Student: Which surface does this minibinder cover? Its target is an actinomycete bifunctional deaminase-reductase C-terminal domain-containing protein.

Target: MIVSAAMSIDGFLDDVSPERLMLSNAADFDRVDAVRASVDAIAVGAGTVRADDPRLLVRSAERREERLAGGRPATPLRAVISPSGRLEPGARLFNRDADDAAGPVVVYTSTEGARTFPLGPDADEFGPATWPEGSAHPEVVAVGENAVAPLAVLEDLARRGIGRVLVEGGGIVHTAFMSADLVDEVHLVVAPFLLGSAGGPRFVHAAAFPQSPDRPLKLVEARAIGEVALLVYRRD

Starting binder: MSSEGAKIPDDVAAGYLDELVHIFERGYRRYMRRYRKNPDDEELRKIFEKMVKRFVKQVEEFLRMLEEQAEQ

A model of the two together, with the target as the first chain:
């Protein structure tokens, strides 16, 4: 599993203000597009879907064609990790692109989240969930009674023939997979500024990490991409 | 760091611009929701001004990158 994130110097994924930040640049976006093209699935947390409304696409026509020529979908399977099952039905991830080149979408949730998808546990019992016309309906998978177990997500993906997974946020999902010792490689892009965002979203939150001073990751790449720094760490 | 940096493919560059515009659009929608609740909020106006200035700077940097690639 690869974890990929852009962060401020002080480890924040975004500001607590109403404005969303672009923490990187076009050259790094191209690098991320290549990493997306190299994997079988792209996973994100529900918080990232609500904050960024991402499409999670391979954008390069050349990379799409190479995948198709290799018998793979143009874009990897897109996984959303949502313990509550609460997601916006109008999210771009669920909308069908005109090209229909996007990979399938799977939502990993709890048993309760599966029952109330996409409205969540506070849904009105008498108000049915209406899925928008023209949307790509996701497959919904319950992988826990009250939570989403990180290993259960990977086991379900493995049953689908998925060997390589890229996680693109957020801090809760990073923490869950890192603390479970399921991450093989970390790609960090460090933006040239501090945010000081008390209570803001961090790369990881407080937990016991096996990636400790007693068992560090190995630095395998460090370079500048314009004004951002790329750091690649790998499990030793 | 090197002028040997590979040209960013057109489809990727378009995708990057799409994300810049999307980030701005979402920020504008959040601003308008708060504005409707409190139109006289001077602090909110300052936040929006910063957001606009940042977006303009990002688009200018993107356009400069495209011009540099076209000259290679």
């Amino acid at each position: 599993m690869i974890v990929s994130a852009a962060m401020s110097i002080d480890g924040f994924l975004d500001d607590v203000s109403p404005e969303r930040l672009m923490l990187s640049n076009a050259a790094d976006f191209d690098r991320v597009d290549a990493v997306r093209a190299s994997v079988d699935a792209i996973a994100v947390g529900a918080g990232t879907v609500r904050a960024d409304d991402p499409r999670l696409l391979v954008r390069s026509a050349e990379r799409r064609e190479e995948r198709l020529a290799g018998g793979r979908p143009a874009t990897p399977l897109r996984a959303v990790i949502s313990p509550s099952g609460r997601l916006e039905p109008g999210a771009r991830l669920f909308n069908r692109d005109a090209d229909d080149a996007a990979g399938p979408v799977v939502v990993y949730t709890s048993t309760e989240g599966a029952r109330t998808f996409p409205l969540g546990p506070d849904a009105d019992e008498f108000g049915p969930a209406t899925w928008p016309e023209g949307s790509a309906h996701p497959e919904v998978v319950a992988v826990g009674e009250n939570a989403v177990a990180p290993l259960a997500v990977l086991e379900d993906l493995a049953r689908r023939g998925i060997g390589r997974v890229l996680v693109e946020g957020g801090g809760i999902v990073h923490t869950a997979f890192m603390s479970a010792d399921l991450v093989d490689e970390v790609h960090l892009v460090v933006a040239p500024f501090l945010l000081g965002s008390a209570g803001g979203p961090r790369f990881v939150h407080a937990a016991a990490f096996p990636q400790s001073p007693d068992r560090p990751l190995k630095l395998v790449e460090a370079r500048a991409i314009g004004e951002v720094a790329l750091l690649v760490y790998r499990r030793d | 760091m090197s002028s040997e940096g590979a040209k960013i493919p057109d489809d990727v560059a378009a995708g990057y611009l799409d994300e810049l515009v999307h980030i701005f659009e979402r920020g504008y929608r959040r601003y308008m929701r708060r504005y409707r609740k409190n139109p006289d909020d001077e602090e909110l106006r300052k936040i929006f001004e910063k957001m606009v200035k940042r977006f303009v700077k990002q688009v200018e940097e993107f356009l400069r990158m495209l011009e540099e690639q076209a000259e290679q």

Tutor: Its two helices lie over the target's P18 to D33 stretch and a highly charged patch including D52, D53, R55, R59 and R92. All structures and binding effects here are computed, not measured.

Student: Which way do R to L at position 26 and M to F at position 51 shift affinity?

Tutor: Likely upward. In the first helix, L26 gives up hydrogen bonds and a salt bridge to target D53, packing against target D52 instead. In the second, F51 reaches target R20 as well as E19. Added packing may outweigh the polar losses. This becomes the working design.

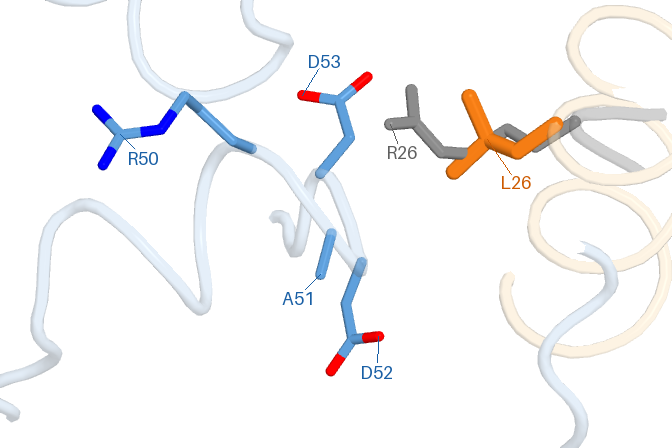
R to L at position 26 near target R50 to D53, with the old side chain gray, the new orange and target residues blue. Only one of the repeated predictions is pictured each time, with dashes for its possible hydrogen bonds; the text counts only contacts that most of the models share.

Student: After I to L at position 8 and R to G at position 34, how well does it bind?

Tutor: Probably less well. Loop residue L8 keeps target A26 and D30 but misses A27. G34 loses contact with target P18, and glycine may loosen the helix. We keep the working design.

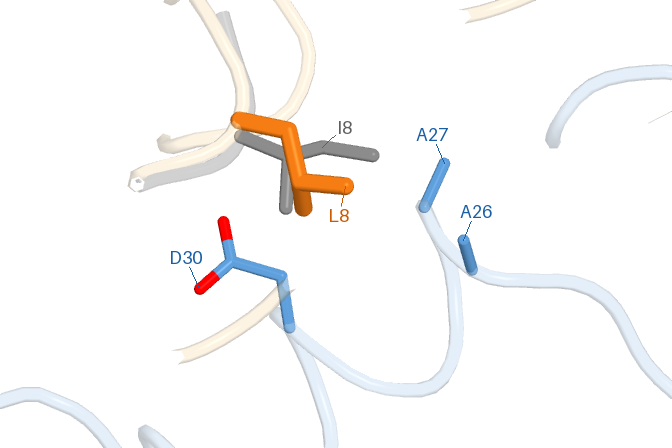
I to L at position 8, beside target A26, A27 and D30.

Student: Do I to V at position 8 and I to L at position 23 strengthen, weaken or preserve binding?

Tutor: They strengthen it, by this estimate. The smaller V8 holds target A27 and D30, releasing A26. L23 stays on target M22 and trades R20 for L21 and D52, so leucine's shape may fit better, though neither substitution is isolated. Both carry forward.

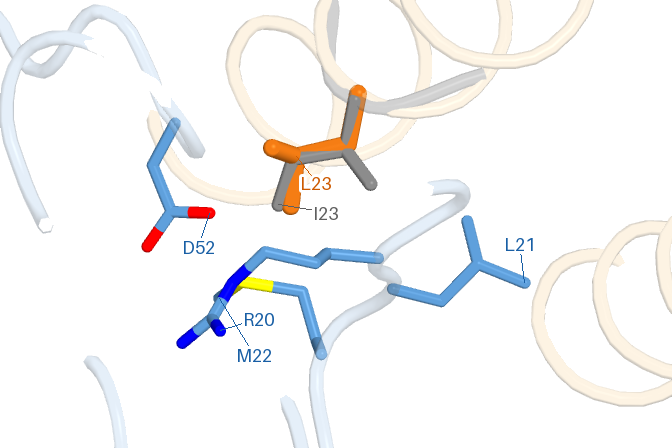
I to L at position 23, among target R20, L21, M22 and D52.

Student: Would R to K at position 30 with Q to K at position 58 be preferred?

Tutor: No, the prediction is about even. K30 retains the hydrogen bond to target P18's backbone, losing those to R50 and A51. K58 moves its backbone bond from target M22 to S24. The working design stays.

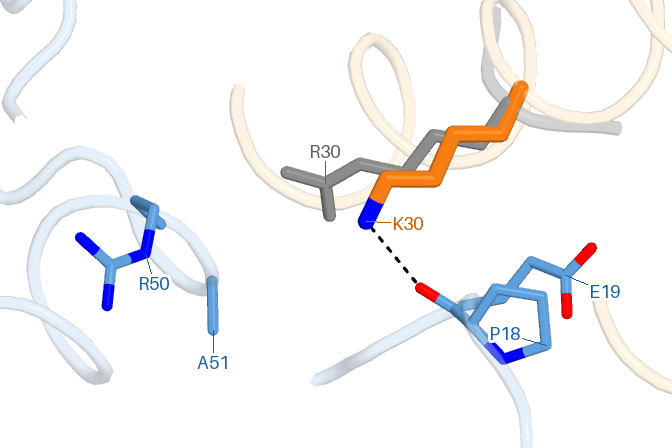
R to K at position 30, near target P18, R50 and A51.

Student: Do E to Q at position 19, R to A at position 36 and Q to K at position 58 tighten or loosen the modelled complex?

Tutor: They tighten it. Q19 gives up target F29 and salt bridges with R59 and R92, but packs against M22 and hydrogen-bonds to R92 and D52's backbone. A neutral amide may suit this mix of charges. K58 again bonds to target S24, while position 36 has no steady contact either way. All three join the working design.

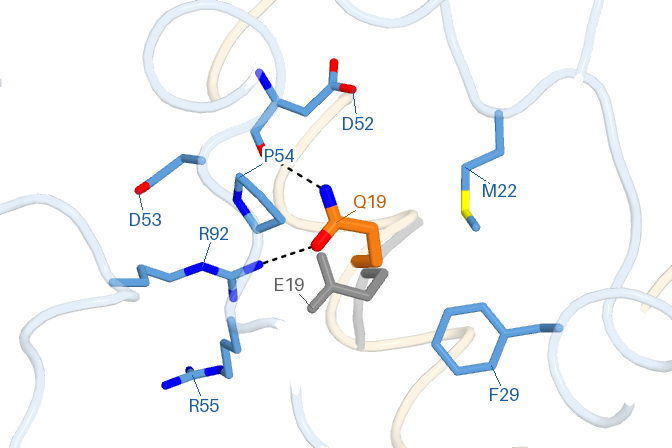
E to Q at position 19, with target M22, F29, D52 and R92.

Student: True or false: with H to N at position 22 and D to G at position 40, it binds less well.

Tutor: False; predicted binding is about the same. N22 still rests against target R92 and bonds to the backbone of D52 and D53, plausibly replacing histidine's bond to D53. Loop position 40 stays off the interface. Neither is adopted.

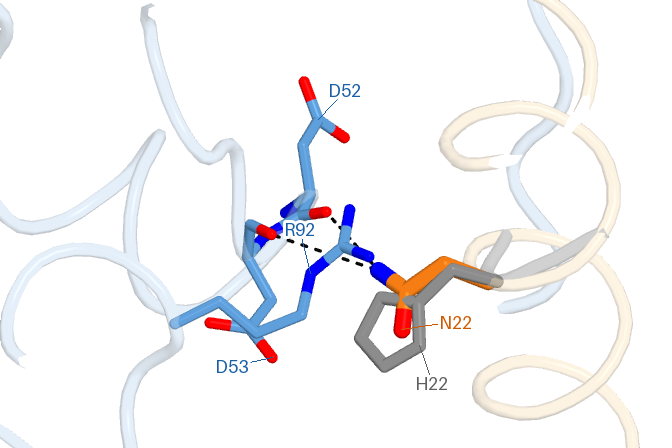
H to N at position 22, beside target D52, D53 and R92.

Student: Where does affinity go with V to H at position 12 and R to L at position 30?

Tutor: Likely far down, so we discard them. V12 nestles among target F29, D30, D33, R59 and S60; the larger, polar histidine engages only D30 and E62. L30 keeps only packing on target P18. Binder D18 and Q19 also lose target R92, suggesting a wider disturbance.

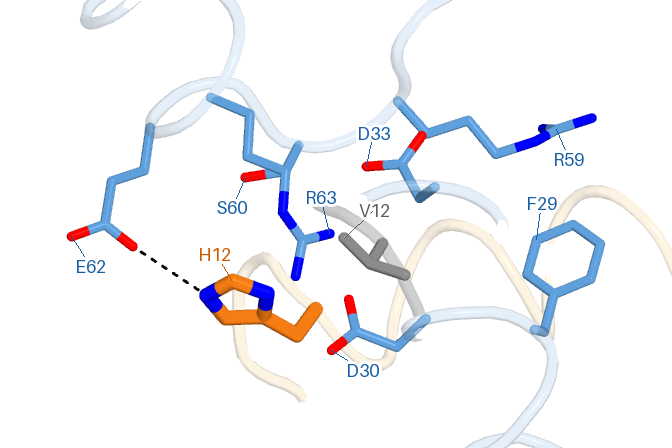
V to H at position 12, among target F29, D30, D33, R59, S60 and E62.

Student: How well does it bind after L to E at position 20, F to Y at position 24 and R to M at position 54?

Tutor: Probably much less well. The original residues only graze target L21 or M22. E20 now packs against M22 and M54 against L21, while Y24 has no steady contact. A charge beside that greasy patch may be costly, and binder D18 loses its salt bridge to target R59. None is kept.

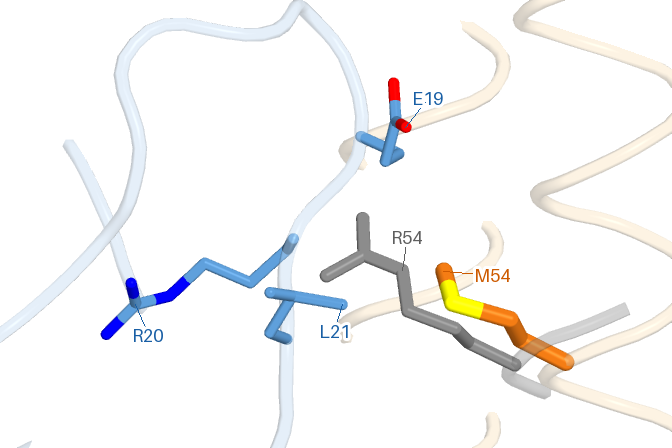
R to M at position 54, near target E19, R20 and L21.

Student: What is your estimate for Y to F at position 16 with R to K at position 54?

Tutor: Weaker predicted binding, so the working design stands. F16 keeps tyrosine's contacts with target M22, N25, A26 and F29, and K54 settles against target L21. Binder M65 leaves target A26, but the contacts don't clearly explain the drop.

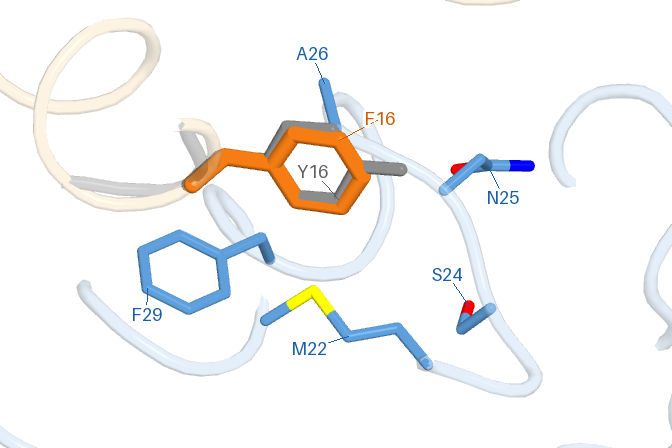
Y to F at position 16, against target M22, N25, A26 and F29.

Student: Would you prefer M to F at position 1, D to Y at position 18 and R to Y at position 30?

Tutor: No, the working design is predicted to bind far better. Y18 merely leans on target R55, where aspartate forms salt bridges with R55, R59 and R92; losing that charge pairing is a plausible cause. Y30 keeps only packing on target P18, and position 1 makes no steady contact.

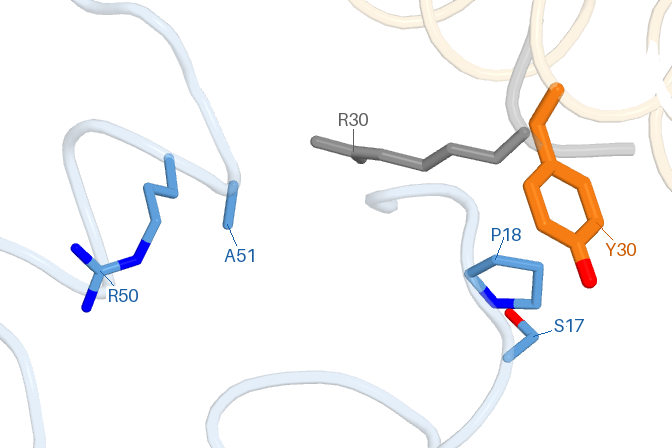
R to Y at position 30, near target P18, R50 and A51.

Student: In the model, do L to Y at position 20 and F to S at position 24 tighten or loosen the complex?

Tutor: They loosen it greatly and are dropped. Y20 packs against target M22, but S24 loses phenylalanine's light touch on target L21, and binder L23 and F51 lose L21 too. Perhaps the original hydrophobic pair supports the side chains that grip it.

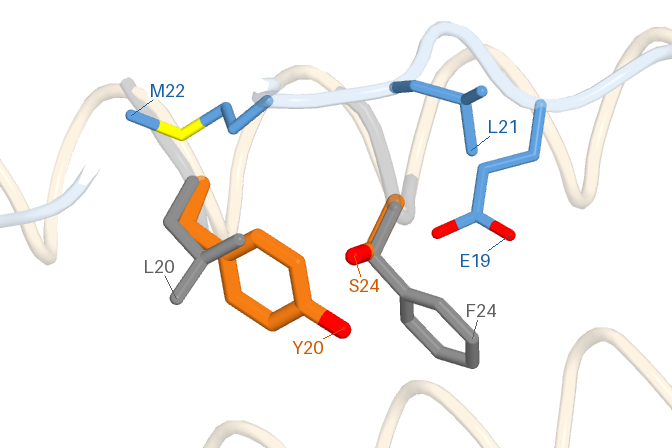
L to Y at position 20 and F to S at position 24, near target E19, L21 and M22.

Student: True or false: D to P at position 18 with H to Q at position 22 weakens binding.

Tutor: True, severely by this prediction, so neither stays. No reliable bound arrangement emerges, leaving the new contacts unknown. Proline cannot pair with the target's arginines and tends to break helices; glutamine's effect beside target D53 and R92 can't be separated out.

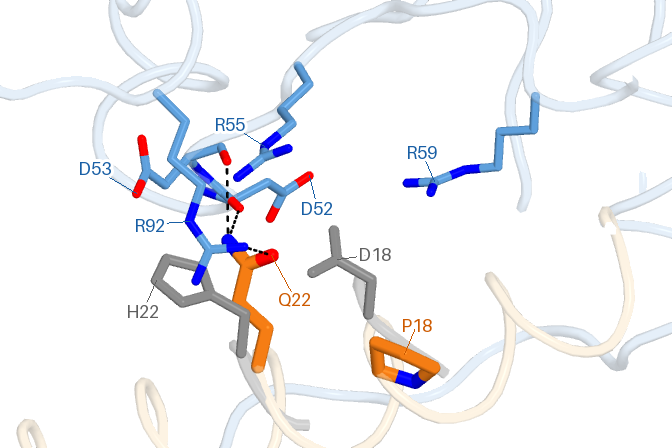
D to P at position 18 and H to Q at position 22, with target D53, R55, R59 and R92.

Student: Which way does affinity move with G to I at position 15 and L to F at position 23?

Tutor: Likely steeply down, with the binder's placement uncertain. G15 lies close to target F29 and R59, and L23 fits against target L21, M22 and D52, so extra bulk could crowd either site. The working design is unchanged.

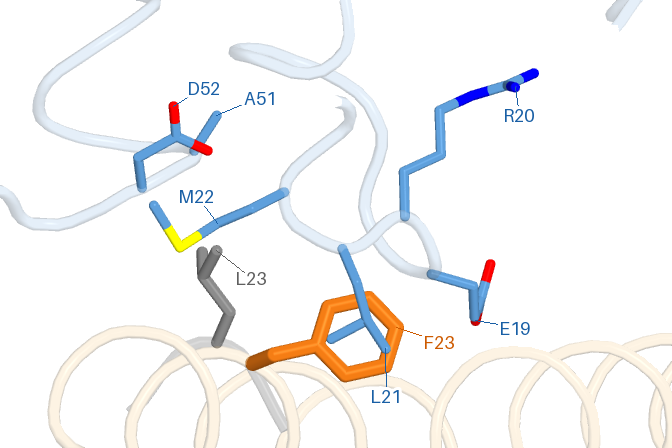
L to F at position 23, laid onto the earlier design's pose near target L21, M22 and D52.

Student: After V to A at position 8 and D to E at position 11, how does it bind?

Tutor: Probably far less well. Alanine seems too short to hold target A27 and D30. E11 keeps the backbone bond to target A61 and adds packing there, but binder L23, F51 and F55 all lose target L21. We leave both behind.

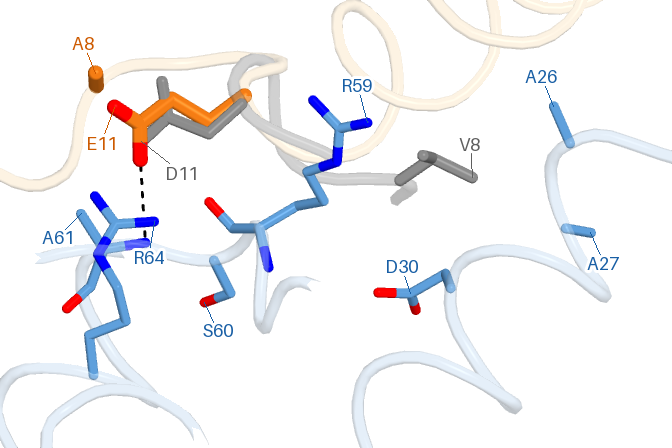
V to A at position 8 and D to E at position 11, near target A27, D30 and A61.

Student: Do S to N at position 2 and R to M at position 30 strengthen, weaken or preserve binding?

Tutor: They preserve it, by this estimate, and aren't adopted. N2 loses a faint contact with target R223. M30 packs against target P18 without arginine's hydrogen bonds, so those look dispensable. That points toward positions 12 and 18 in the earlier drops involving position 30.

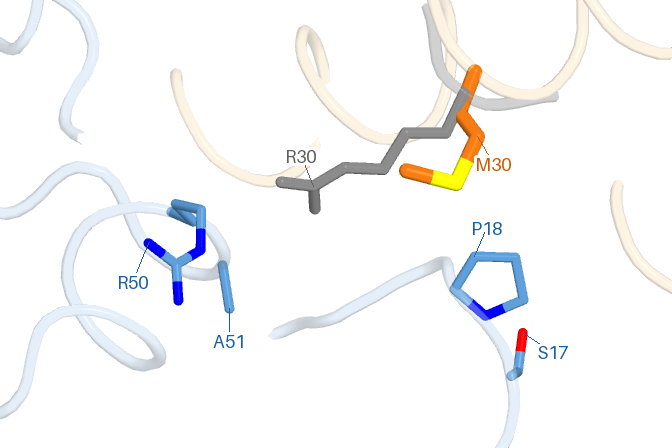
R to M at position 30, near target P18, R50 and A51.

Student: Which design is best overall, and what does this target want?

Tutor: The working design with V8, Q19, L23, L26, A36, F51 and K58, predicted to bind far better than the start: MSSEGAKVPDDVAAGYLDQLVHLFELGYRRYMRRYAKNPDDEELRKIFEKFVKRFVKKVEEFLRMLEEQAEQ

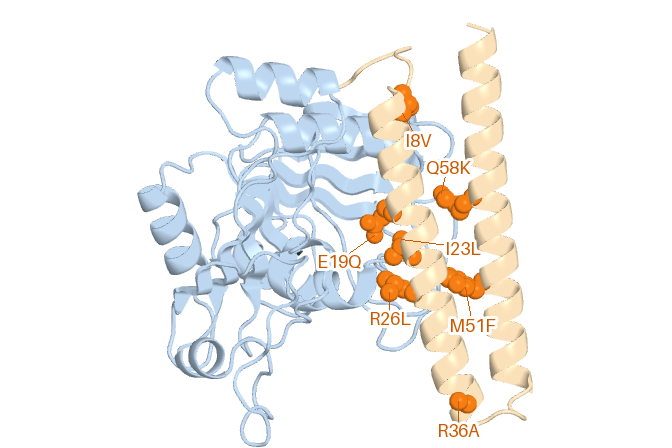
The whole final complex, target pale blue and binder pale orange, with side chains that differ from the start as orange spheres.

Tutor: Substitutions came in groups, so individual roles are inferred. The predictions favor compact hydrophobics at binder positions 8 and 12, an aromatic at 16 over target M22 and F29, and leucine at 23 with phenylalanines at 51 and 55 around target L21. For the charged patch, they favor aspartate at 18 facing the arginines, a neutral amide at 19, and histidine or asparagine at 22. Position 30 accepts arginine, lysine or methionine against target P18. They argue against shrinking position 8 to alanine, adding bulk at 12, 15 or 23, removing the charge at 18, or making 20 and 24 more polar.